Engineer: The target is the chromosome partitioning protein ParB from Machinavirus, possibly a single domain of it: MGTYREGPESTVTHRSHDYSVDALLDIAERHSLVQIPVSRIEWILNETTLDDERVKNADTDYPIIVLHEGSLYIVLDGAHRLAKAVAEGRDTIAAKILVPANLPKPVR

The starting antibody Fv, numbered sequentially along each chain, is: VH: QVQLVQSGAEVRKPGASVKVSCKASGDNFSKIAISWVRQAPGQGLEWMGSIFLLYGMRAYAQKFQGRVTITADESTSTAYMELSSLRSEDTAIYYCARGDELDPEIDSWGKGTLVTVSS VL: DIQMTQSPSTLSASIGDRVTITCRASEGIEEYLAWYQQKPGKAPKLLIYKGSNLHSGAPSRFSGSGSGTDFTLTISSLQPDDFATYYCQQYYTPRFTFGGGTKLEIK

Here is the predicted structure of the unmutated complex.
């Protein structure tokens, strides 16, 4: 179960490892901005606890970070931005796509 | 090669819940996806939800969101599907089905569990 | 959710016929489509995955084609064992959906 944590050090859990969001953002800077179908990734929102005010205030100018593994796109960062895009009825969302080889060393 | 062994037939009254089990034989339980698909008498296949064990994630069909819960116990290599607030329309054969960790198309099916909802 | 529309719902054919069944997705699903065969009283079994790849347990007379929204299952020369119901299924998103099925009957 993936968990978002607010605070001085944000992390995301993937396959029993915790990754620094700051580290993911640093890696993603080198990746191309692409548009991906919202329908491909919105399913994650059923597994994510979201804050309505954060969704309302999310800035979709910042691309989300997704991991492409097998046939799945897994949101590593930007769940509130994705939720805003869904609420606005968007067909696509701006993203940076990582593959497993791109992941940084986990913090845990 | 891989066998999926499901629990036996169930009879329930409307308003009750039912929990069906699906034990996977073979290795790599932690790296597979288990899907639950039902088929009412004379009807087509209807996907209910899946658990992706490698990721610890679940997906549910919109129709069943809020009524279905899919879980797994890695120590026994068993997945479970629980359907609550049963109605007569929930009478069906419930299949568990297995997909590969990276290619989740279904390549193995259990024999199905008949759930009958009647007053 | 992505809707999958199969046609025809019922098809009558004779042994030796070439049979074509179609499946249309409500939005683009690339090649992430599977075909299943189901006989009465039995669980379904996989025939084709990723649009066109024959599953190792399926006879070579079965083939799949298509990408995007339009997909076809073809049986090149119908055999007695092929009278069954066929389902397509998308796995482009983790919220899988099945087509309504095509029942293939003897003429």
């Amino acid at each position: 179960m993936g968990t978002y944590r607010e605070g001085p050090e944000s992390t995301v859990t993937h396959r029993s490892h915790d990754y620094s969001v700051d580290a993911l953002l640093d890696i993603a800077e080198r990746h191309s901005l692409v548009q991906i179908p919202v329908s491909r990734i919105e399913w994650i929102l059923n597994e994510t606890t979201l804050d309505d005010e954060r969704v309302k205030n999310a800035d979709t100018d910042y691309p989300i970070i997704v991991l492409h593994e097998g046939s799945l796109y897994i949101v590593l960062d930007g769940a509130h931005r994705l939720a805003k895009a869904v609420a606005e009825g968007r067909d696509t969302i701006a993203a940076k796509i990582l593959v497993p080889a791109n992941l940084p060393k986990p913090v845990r | 090669q891989v066998q999926l062994v499901q629990s036996g037939a169930e009879v329930r009254k409307p308003g009750a819940s039912v929990k069906v089990s699906c034990k996977a034989s073979g290795d790599n339980f932690s790296k597979i996806a288990i899907s639950w698909v039902r088929q009412a008498p004379g009807q087509g296949l209807e996907w209910m939800g899946s658990i992706f064990l490698l990721y610890g994630m679940r997906a549910y069909a919109q129709k069943f969101q809020g009524r279905v819960t899919i879980t797994a116990d890695e120590s026994t290599s068993t997945a479970y599907m629980e359907l609550s607030s049963l109605r007569s329309e929930d009478t069906a054969i419930y299949y568990c089905a297995r997909g590969d960790e990276l290619d989740p198309e279904i390549d193995s099916w259990g024999k199905g569990t008949l759930v009958t909802v009647s007053s | 959710d992505i809707q999958m529309t199969q046609s025809p719902s019922t098809l009558s054919a004779s042994i030796g016929d070439r049979v074509t069944i179609t499946c249309r997705a409500s939005e683009g699903i690339e090649e992430y489509l599977a075909w299943y065969q189901q006989k009465p009283g039995k669980a379904p079994k996989l025939l084709i995955y990723k649009g066109s790849n024959l599953h190792s347990g399926a006879p070579s007379r079965f083939s799949g084609s298509g990408s995007g929204t339009d997909f076809t299952l073809t049986i090149s020369s119908l055999q007695p064992d092929d009278f069954a119901t066929y389902y397509c299924q998308q796995y482009y998103t983790p919220r899988f959906t099945f087509g309504g099925g095509t029942k293939l009957e003897i003429k």

Analyst: Every structure and every effect on binding described here comes from computation, not experiment.

Engineer: What happens with heavy Pro104Leu and light Tyr32Glu?

Analyst: Predicted affinity increases, and this variant becomes the working design. In CDR-H3, proline only grazes target Ser71, whereas leucine rests against both Ser71 and Leu72. In CDR-L1, the glutamate gives up tyrosine's contact with target Ser71 for a salt bridge to target Arg40. Added nonpolar contact and charge pairing are both plausible reasons, but their shares cannot be separated.

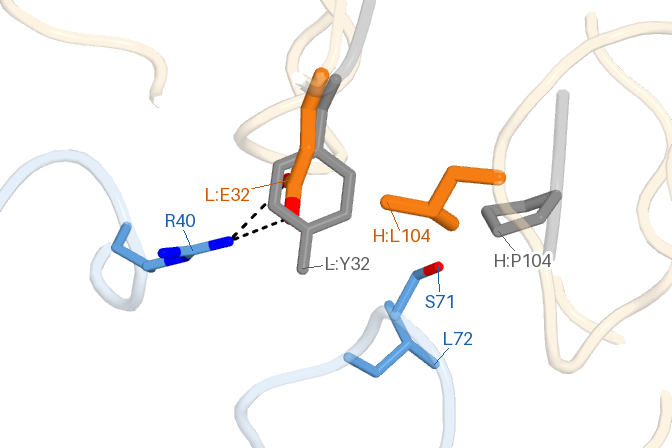
Heavy Pro104Leu and light Tyr32Glu near target Arg40, Ser71 and Leu72, with old side chains gray, new ones orange and target residues blue. Only one of the repeated predictions is pictured each time, with dashes for its possible hydrogen bonds; the text goes by what most predictions agree on, which may be fewer bonds.

Engineer: How about heavy Tyr55His with heavy Leu104Ala?

Analyst: Predicted affinity is about the same, so the working design stands. At position 55 in CDR-H2, histidine keeps tyrosine's hydrogen bond to target Glu69 and its contact with Leu72 and Ile74, but no longer reaches His14 or Arg15. Alanine hardly meets target Ser71. The contacts do not explain why these losses cost so little.

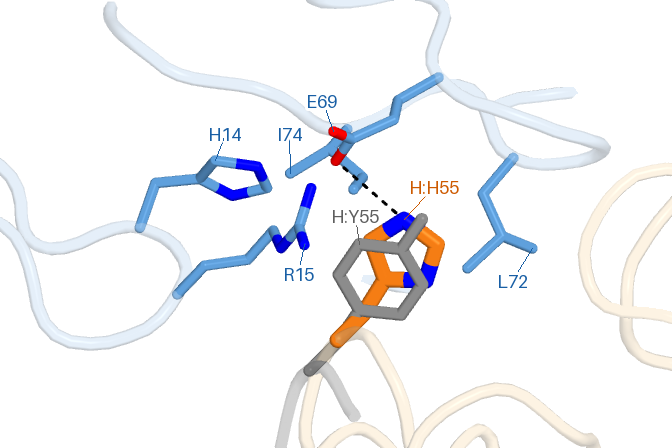
Heavy Tyr55His beside target His14, Arg15, Glu69, Leu72 and Ile74.

Engineer: And heavy Arg58His together with light Pro94Gln?

Analyst: Predicted affinity is far lower, and neither is kept. Histidine in CDR-H2 hydrogen-bonds to target Glu47, but arginine's salt bridge is gone. Glutamine in CDR-L3 still lies against target Trp43 and Leu72 and adds a hydrogen bond to Trp43. The lost charge pair may be responsible, or the swap of a rigid proline for a flexible polar residue on a hydrophobic patch.

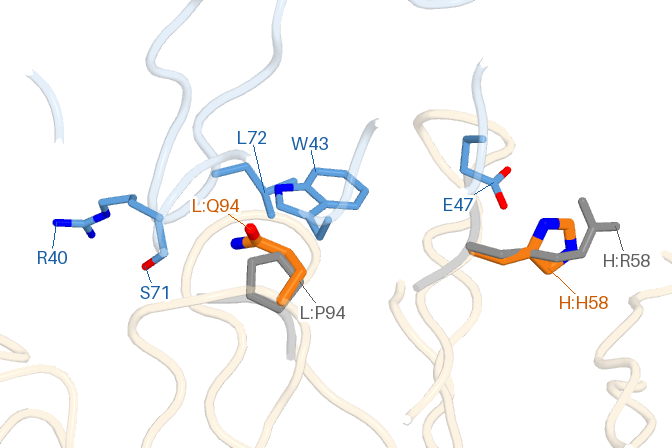
Light Pro94Gln and heavy Arg58His with target Arg40, Trp43, Glu47, Ser71 and Leu72.

Engineer: What do heavy Leu104Trp and light Tyr92Arg do?

Analyst: They decrease predicted affinity sharply and are dropped. Light Tyr92, in CDR-L3, normally lies against target Arg40 and hydrogen-bonds to it through its own backbone. The variant has no reliably modelled binding arrangement, so crowding by tryptophan and repulsion between the arginines are only guesses.

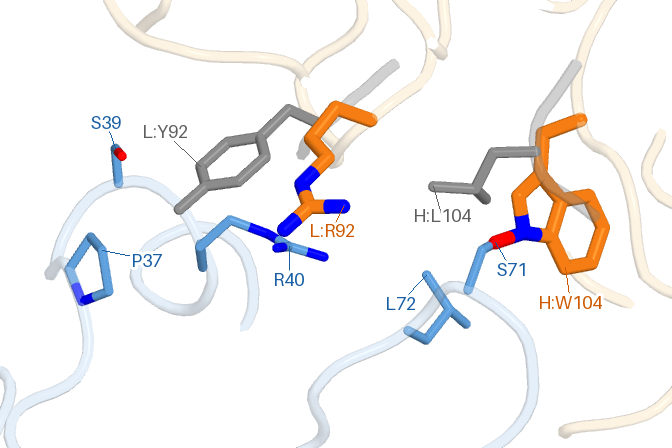
Light Tyr92Arg and heavy Leu104Trp with target Pro37, Ser39, Arg40, Ser71 and Leu72.

Engineer: What about light Thr93Ile alone?

Analyst: Predicted affinity decreases, so threonine stays. This CDR-L3 residue hydrogen-bonds to the backbone of target Ser39. Isoleucine has no hydroxyl and leans on target Arg40 instead, which apparently does not make up for the bond.

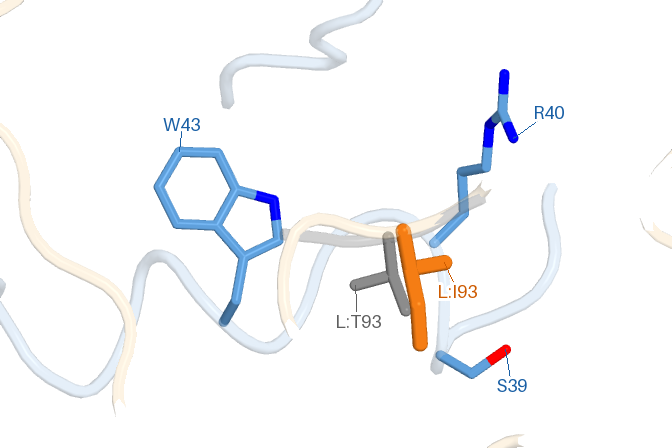
Light Thr93Ile near target Ser39, Arg40 and Trp43.

Engineer: Take heavy Leu104Arg with light Tyr92Asp.

Analyst: The pair has lower predicted affinity and is set aside. Arginine only brushes target Ser71 and loses leucine's contact with Leu72. Aspartate forms a salt bridge with target Arg40, but tyrosine's contacts go, as does the bridge from light Glu30 to that same arginine. The new acid may simply displace an existing partner.

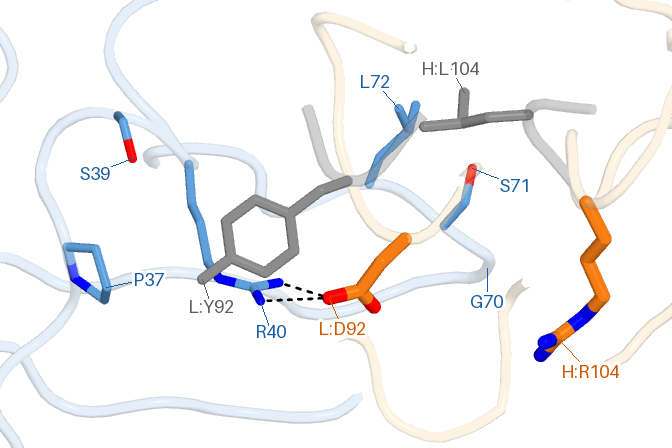
Light Tyr92Asp and heavy Leu104Arg with target Pro37, Ser39, Arg40, Gly70, Ser71 and Leu72.

Engineer: What does heavy Glu101Asp do by itself?

Analyst: Predicted affinity is essentially unchanged, and so is the working design. The change shortens a CDR-H3 side chain while keeping its charge, and neither version has lasting contact with the target.

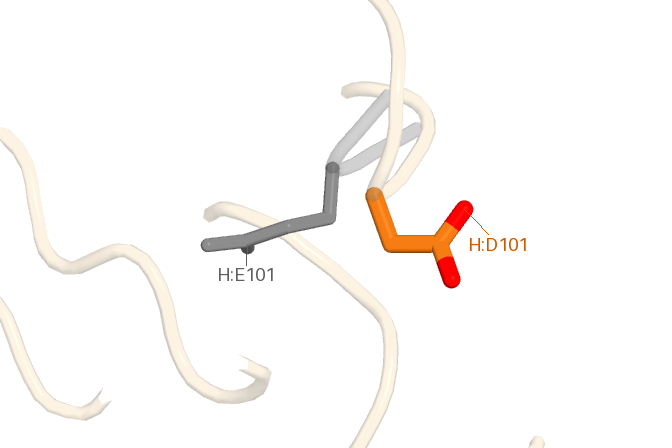
Heavy Glu101Asp, with no target residue close enough to be drawn.

Engineer: Suppose heavy Tyr55Gln and Asp103Leu come with light Glu32Asp and Arg95Leu.

Analyst: Predicted affinity is lower, and none carries forward. Glutamine keeps the hydrogen bond to target Glu69 but covers less of the surrounding surface. Leucine at light 95 still touches target Trp43 but cannot form arginine's salt bridge to Glu42. Heavy 103 remains marginal, and light 32 still pairs with target Arg40. Heavy Arg58 also loses its hold on target Glu47, so the missing charge pairs may contribute.

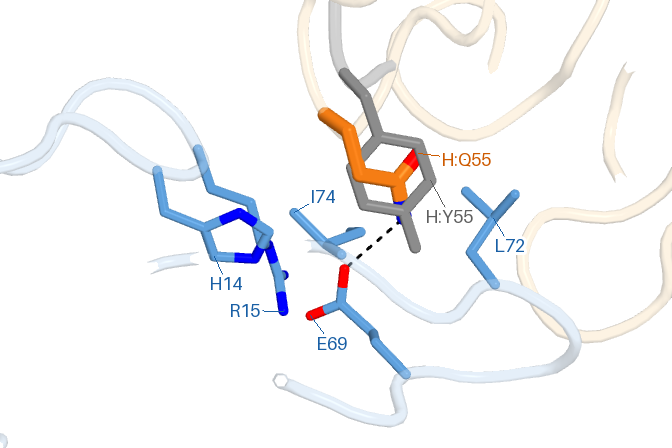
Heavy Tyr55Gln among target His14, Arg15, Glu69, Leu72 and Ile74.

Engineer: And light Thr93Ser?

Analyst: Predicted affinity is higher, and serine joins the working design. It keeps the hydrogen bond to the backbone of target Ser39 while shedding a methyl group. Heavy Phe52 now meets target Trp43 and light Ile2 meets target Ser39, although light Tyr92 loses its backbone bond to target Arg40. The smaller side chain may let the surfaces settle together more closely.

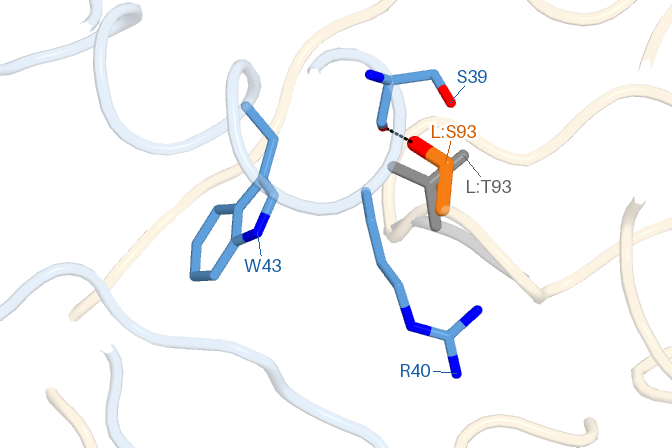
Light Thr93Ser near target Ser39, Arg40 and Trp43.

Engineer: What comes of Met57Lys, Glu101Asp, Leu102Arg and Ile106Phe, all in the heavy chain?

Analyst: Together they increase predicted affinity, giving a new working design. Lysine in CDR-H2 loses methionine's contact with target Ile74 but still lies along Trp43 and Ile44, as its long hydrocarbon stem allows. Heavy Asp101 now makes a backbone-to-backbone hydrogen bond with target Ser71, taking over from heavy 102, which retains another backbone bond to that serine. Heavy 106 stays away from the target.

Heavy Arg58 and light Tyr92 also gain backbone bonds, to target Glu47 and Arg40 respectively. Added positive charge may suit the nearby target glutamates, but no single change can be credited, and Glu101Asp alone was neutral.

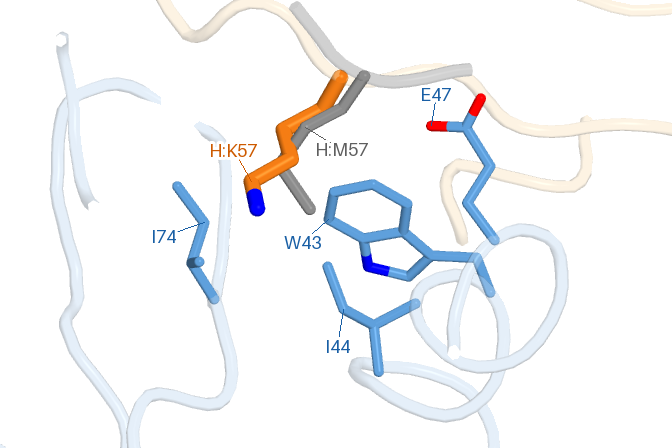
Heavy Met57Lys beside target Trp43, Ile44, Glu47 and Ile74.

Engineer: How does light Ser93Gln fare?

Analyst: Predicted affinity decreases greatly, so serine remains. Like isoleucine, glutamine rests on target Arg40 and loses the bond to the Ser39 backbone. Some heavy-chain contacts with target Arg15, Glu47 and Ser71 disappear too. Polarity alone seems insufficient here, and a longer side chain may shift the whole fit.

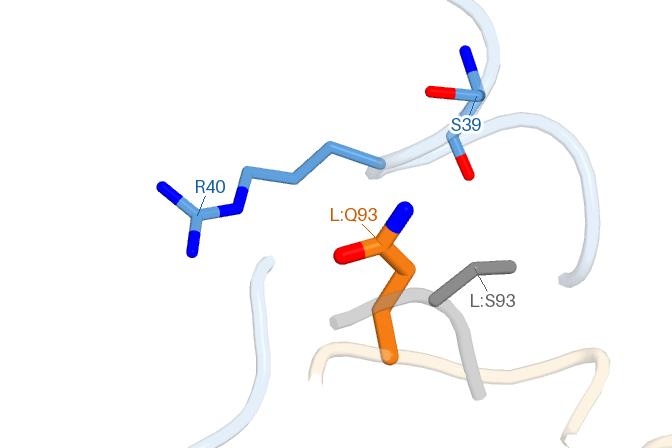
Light Ser93Gln near target Ser39 and Arg40.

Engineer: And light Tyr92Ile?

Analyst: It gives lower predicted affinity and is not adopted. Isoleucine still touches target Arg40, but the backbone hydrogen bond to it is lost, as is the one from heavy Arg58 to target Glu47. A salt bridge between light Arg95 and target Glu42 does not compensate. A flat aromatic ring probably suits the arginine better than a branched side chain does.

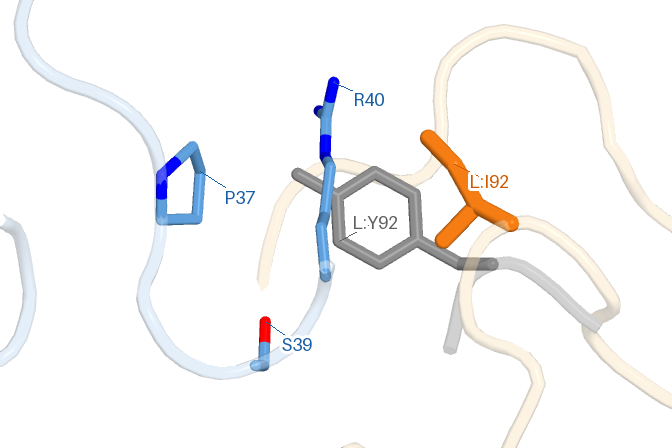
Light Tyr92Ile with target Pro37, Ser39 and Arg40.

Engineer: What about heavy Leu104Phe?

Analyst: Predicted affinity decreases, and leucine is retained. In this working design leucine touches only target Ser71, while phenylalanine reaches Leu72 as well. However, heavy Asp101 loses its backbone-to-backbone bond with that serine, suggesting that the extra bulk disturbs the loop's placement.

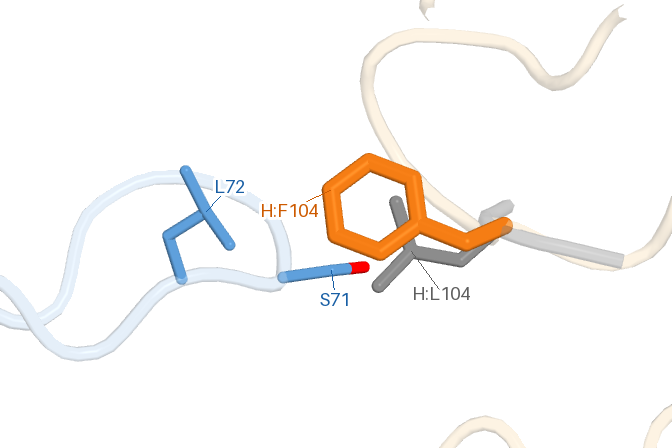
Heavy Leu104Phe against target Ser71 and Leu72.

Engineer: Consider heavy Ala59Asn with light Arg95Thr.

Analyst: Predicted affinity is much lower, so both are discarded. Asparagine in CDR-H2 keeps alanine's contact with target Trp43, but threonine scarcely reaches the ring that arginine lay against. The framework residue heavy Tyr60 also loses its contact and backbone bond with target Asn46. Either change could be loosening the fit along this target helix.

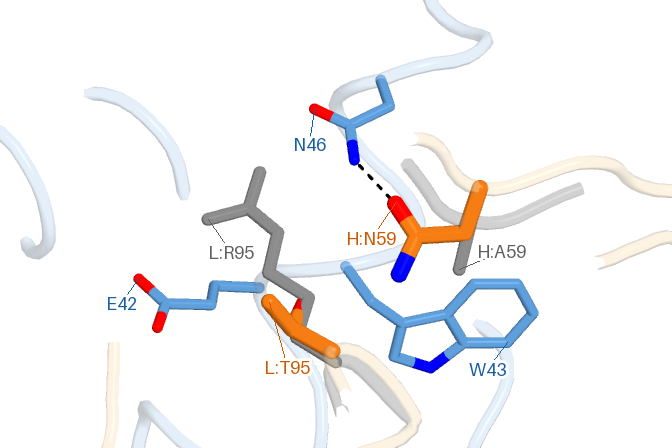
Heavy Ala59Asn and light Arg95Thr near target Glu42, Trp43 and Asn46.

Engineer: What of heavy Phe52Met and Asp101Pro, plus light Glu27Gln and Tyr92Asp?

Analyst: There is a large decrease in predicted affinity, and the working design holds. Methionine adds target Trp43 to phenylalanine's contact with Leu72, and glutamine keeps the hydrogen bond to target Ser39. Proline, which has no backbone NH, loses the bonds to target Ser71, though other residues pick some up. Aspartate again trades tyrosine's contacts with target Arg40 for a salt bridge. Bonds to target Glu69 and Asn46 also vanish, so the cause may be spread out.

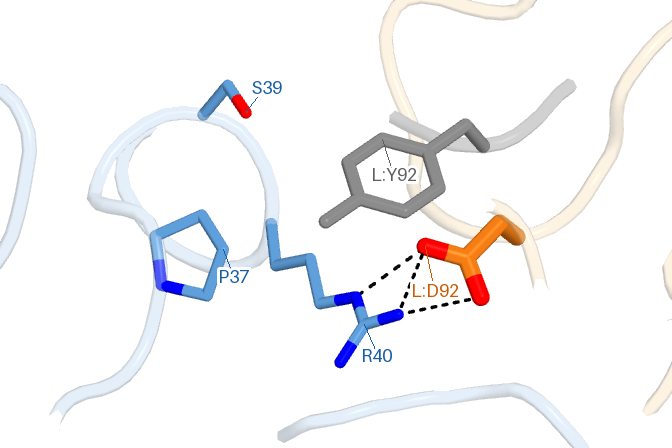
Light Tyr92Asp with target Pro37, Ser39 and Arg40.

Engineer: And heavy Phe52Tyr, Arg58Tyr and Leu104Met with light Glu27Asn?

Analyst: This variant has lower predicted affinity and is left behind. Heavy 52 and 104 keep their contacts with target Leu72 and Ser71 respectively. Tyrosine at heavy 58 still meets target Glu47 but offers no salt bridge, and the shorter asparagine in CDR-L1 no longer bonds to target Ser39. Those losses are plausible causes, though neither is isolated.

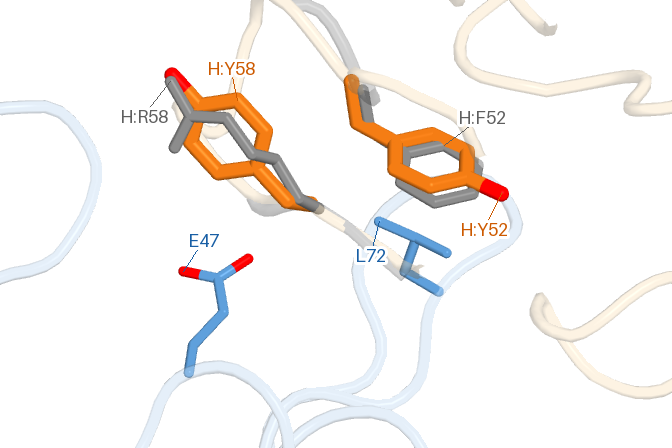
Heavy Arg58Tyr and Phe52Tyr with target Glu47 and Leu72.

Engineer: What happens with heavy Arg102Leu and Asp103Ser?

Analyst: Predicted affinity stays about level, and the working design is kept. Leucine preserves the backbone bond to target Ser71, and heavy 103, previously marginal, gains one. These main-chain bonds appear to tolerate quite different side chains.

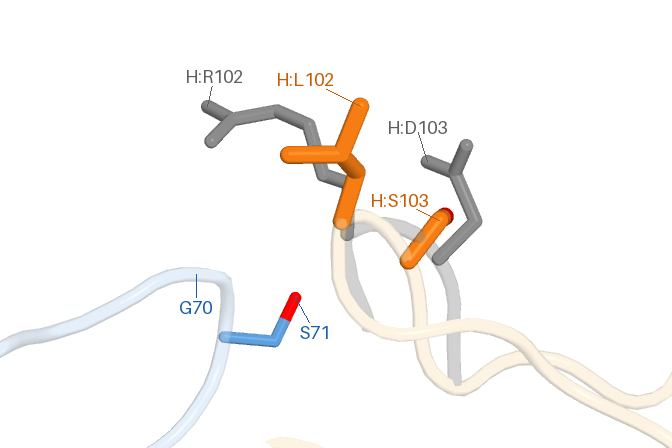
Heavy Arg102Leu and Asp103Ser near target Gly70 and Ser71.

Engineer: Which design is best overall?

Analyst: The one carrying heavy Met57Lys, Glu101Asp, Leu102Arg, Pro104Leu and Ile106Phe with light Tyr32Glu and Thr93Ser. Its predicted affinity is far higher than the starting design's, and its interface is modelled with confidence. Its sequence is: VH: QVQLVQSGAEVRKPGASVKVSCKASGDNFSKIAISWVRQAPGQGLEWMGSIFLLYGKRAYAQKFQGRVTITADESTSTAYMELSSLRSEDTAIYYCARGDDRDLEFDSWGKGTLVTVSS VL: DIQMTQSPSTLSASIGDRVTITCRASEGIEEELAWYQQKPGKAPKLLIYKGSNLHSGAPSRFSGSGSGTDFTLTISSLQPDDFATYYCQQYYSPRFTFGGGTKLEIK

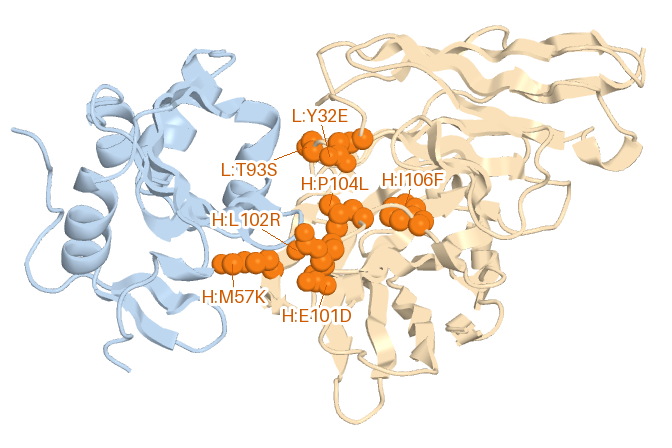
The whole final complex, with the target pale blue, the binder pale orange and side chains that differ from the start as orange spheres.

Engineer: So what does this target want from a binder?

Analyst: The predictions favor covering target Trp43 and Leu72 with rings and hydrocarbon, supplied by heavy Phe52, Ala59 and the stem of Lys57, and by light Pro94 and the stem of Arg95. Heavy Tyr55 extends that cover to target Ile74 and hydrogen-bonds to the Glu69 backbone. Around this patch, they favor a positive heavy 58 for target Glu47, and an acidic light 30 and aromatic light 92 for target Arg40. Target Ser39 is best served by a small hydroxyl at light 93 and a long polar side chain at light 27. Target Ser71 takes backbone bonds from heavy 101 and 102, with a moderate-sized leucine at heavy 104.

They disfavor larger side chains at light 93, aromatic bulk at heavy 104 and replacing light Tyr92. Variants that remove heavy Arg58 or light Arg95 also have lower predicted affinity, though always with other changes present. A new contact that displaces an established one is often a poor trade.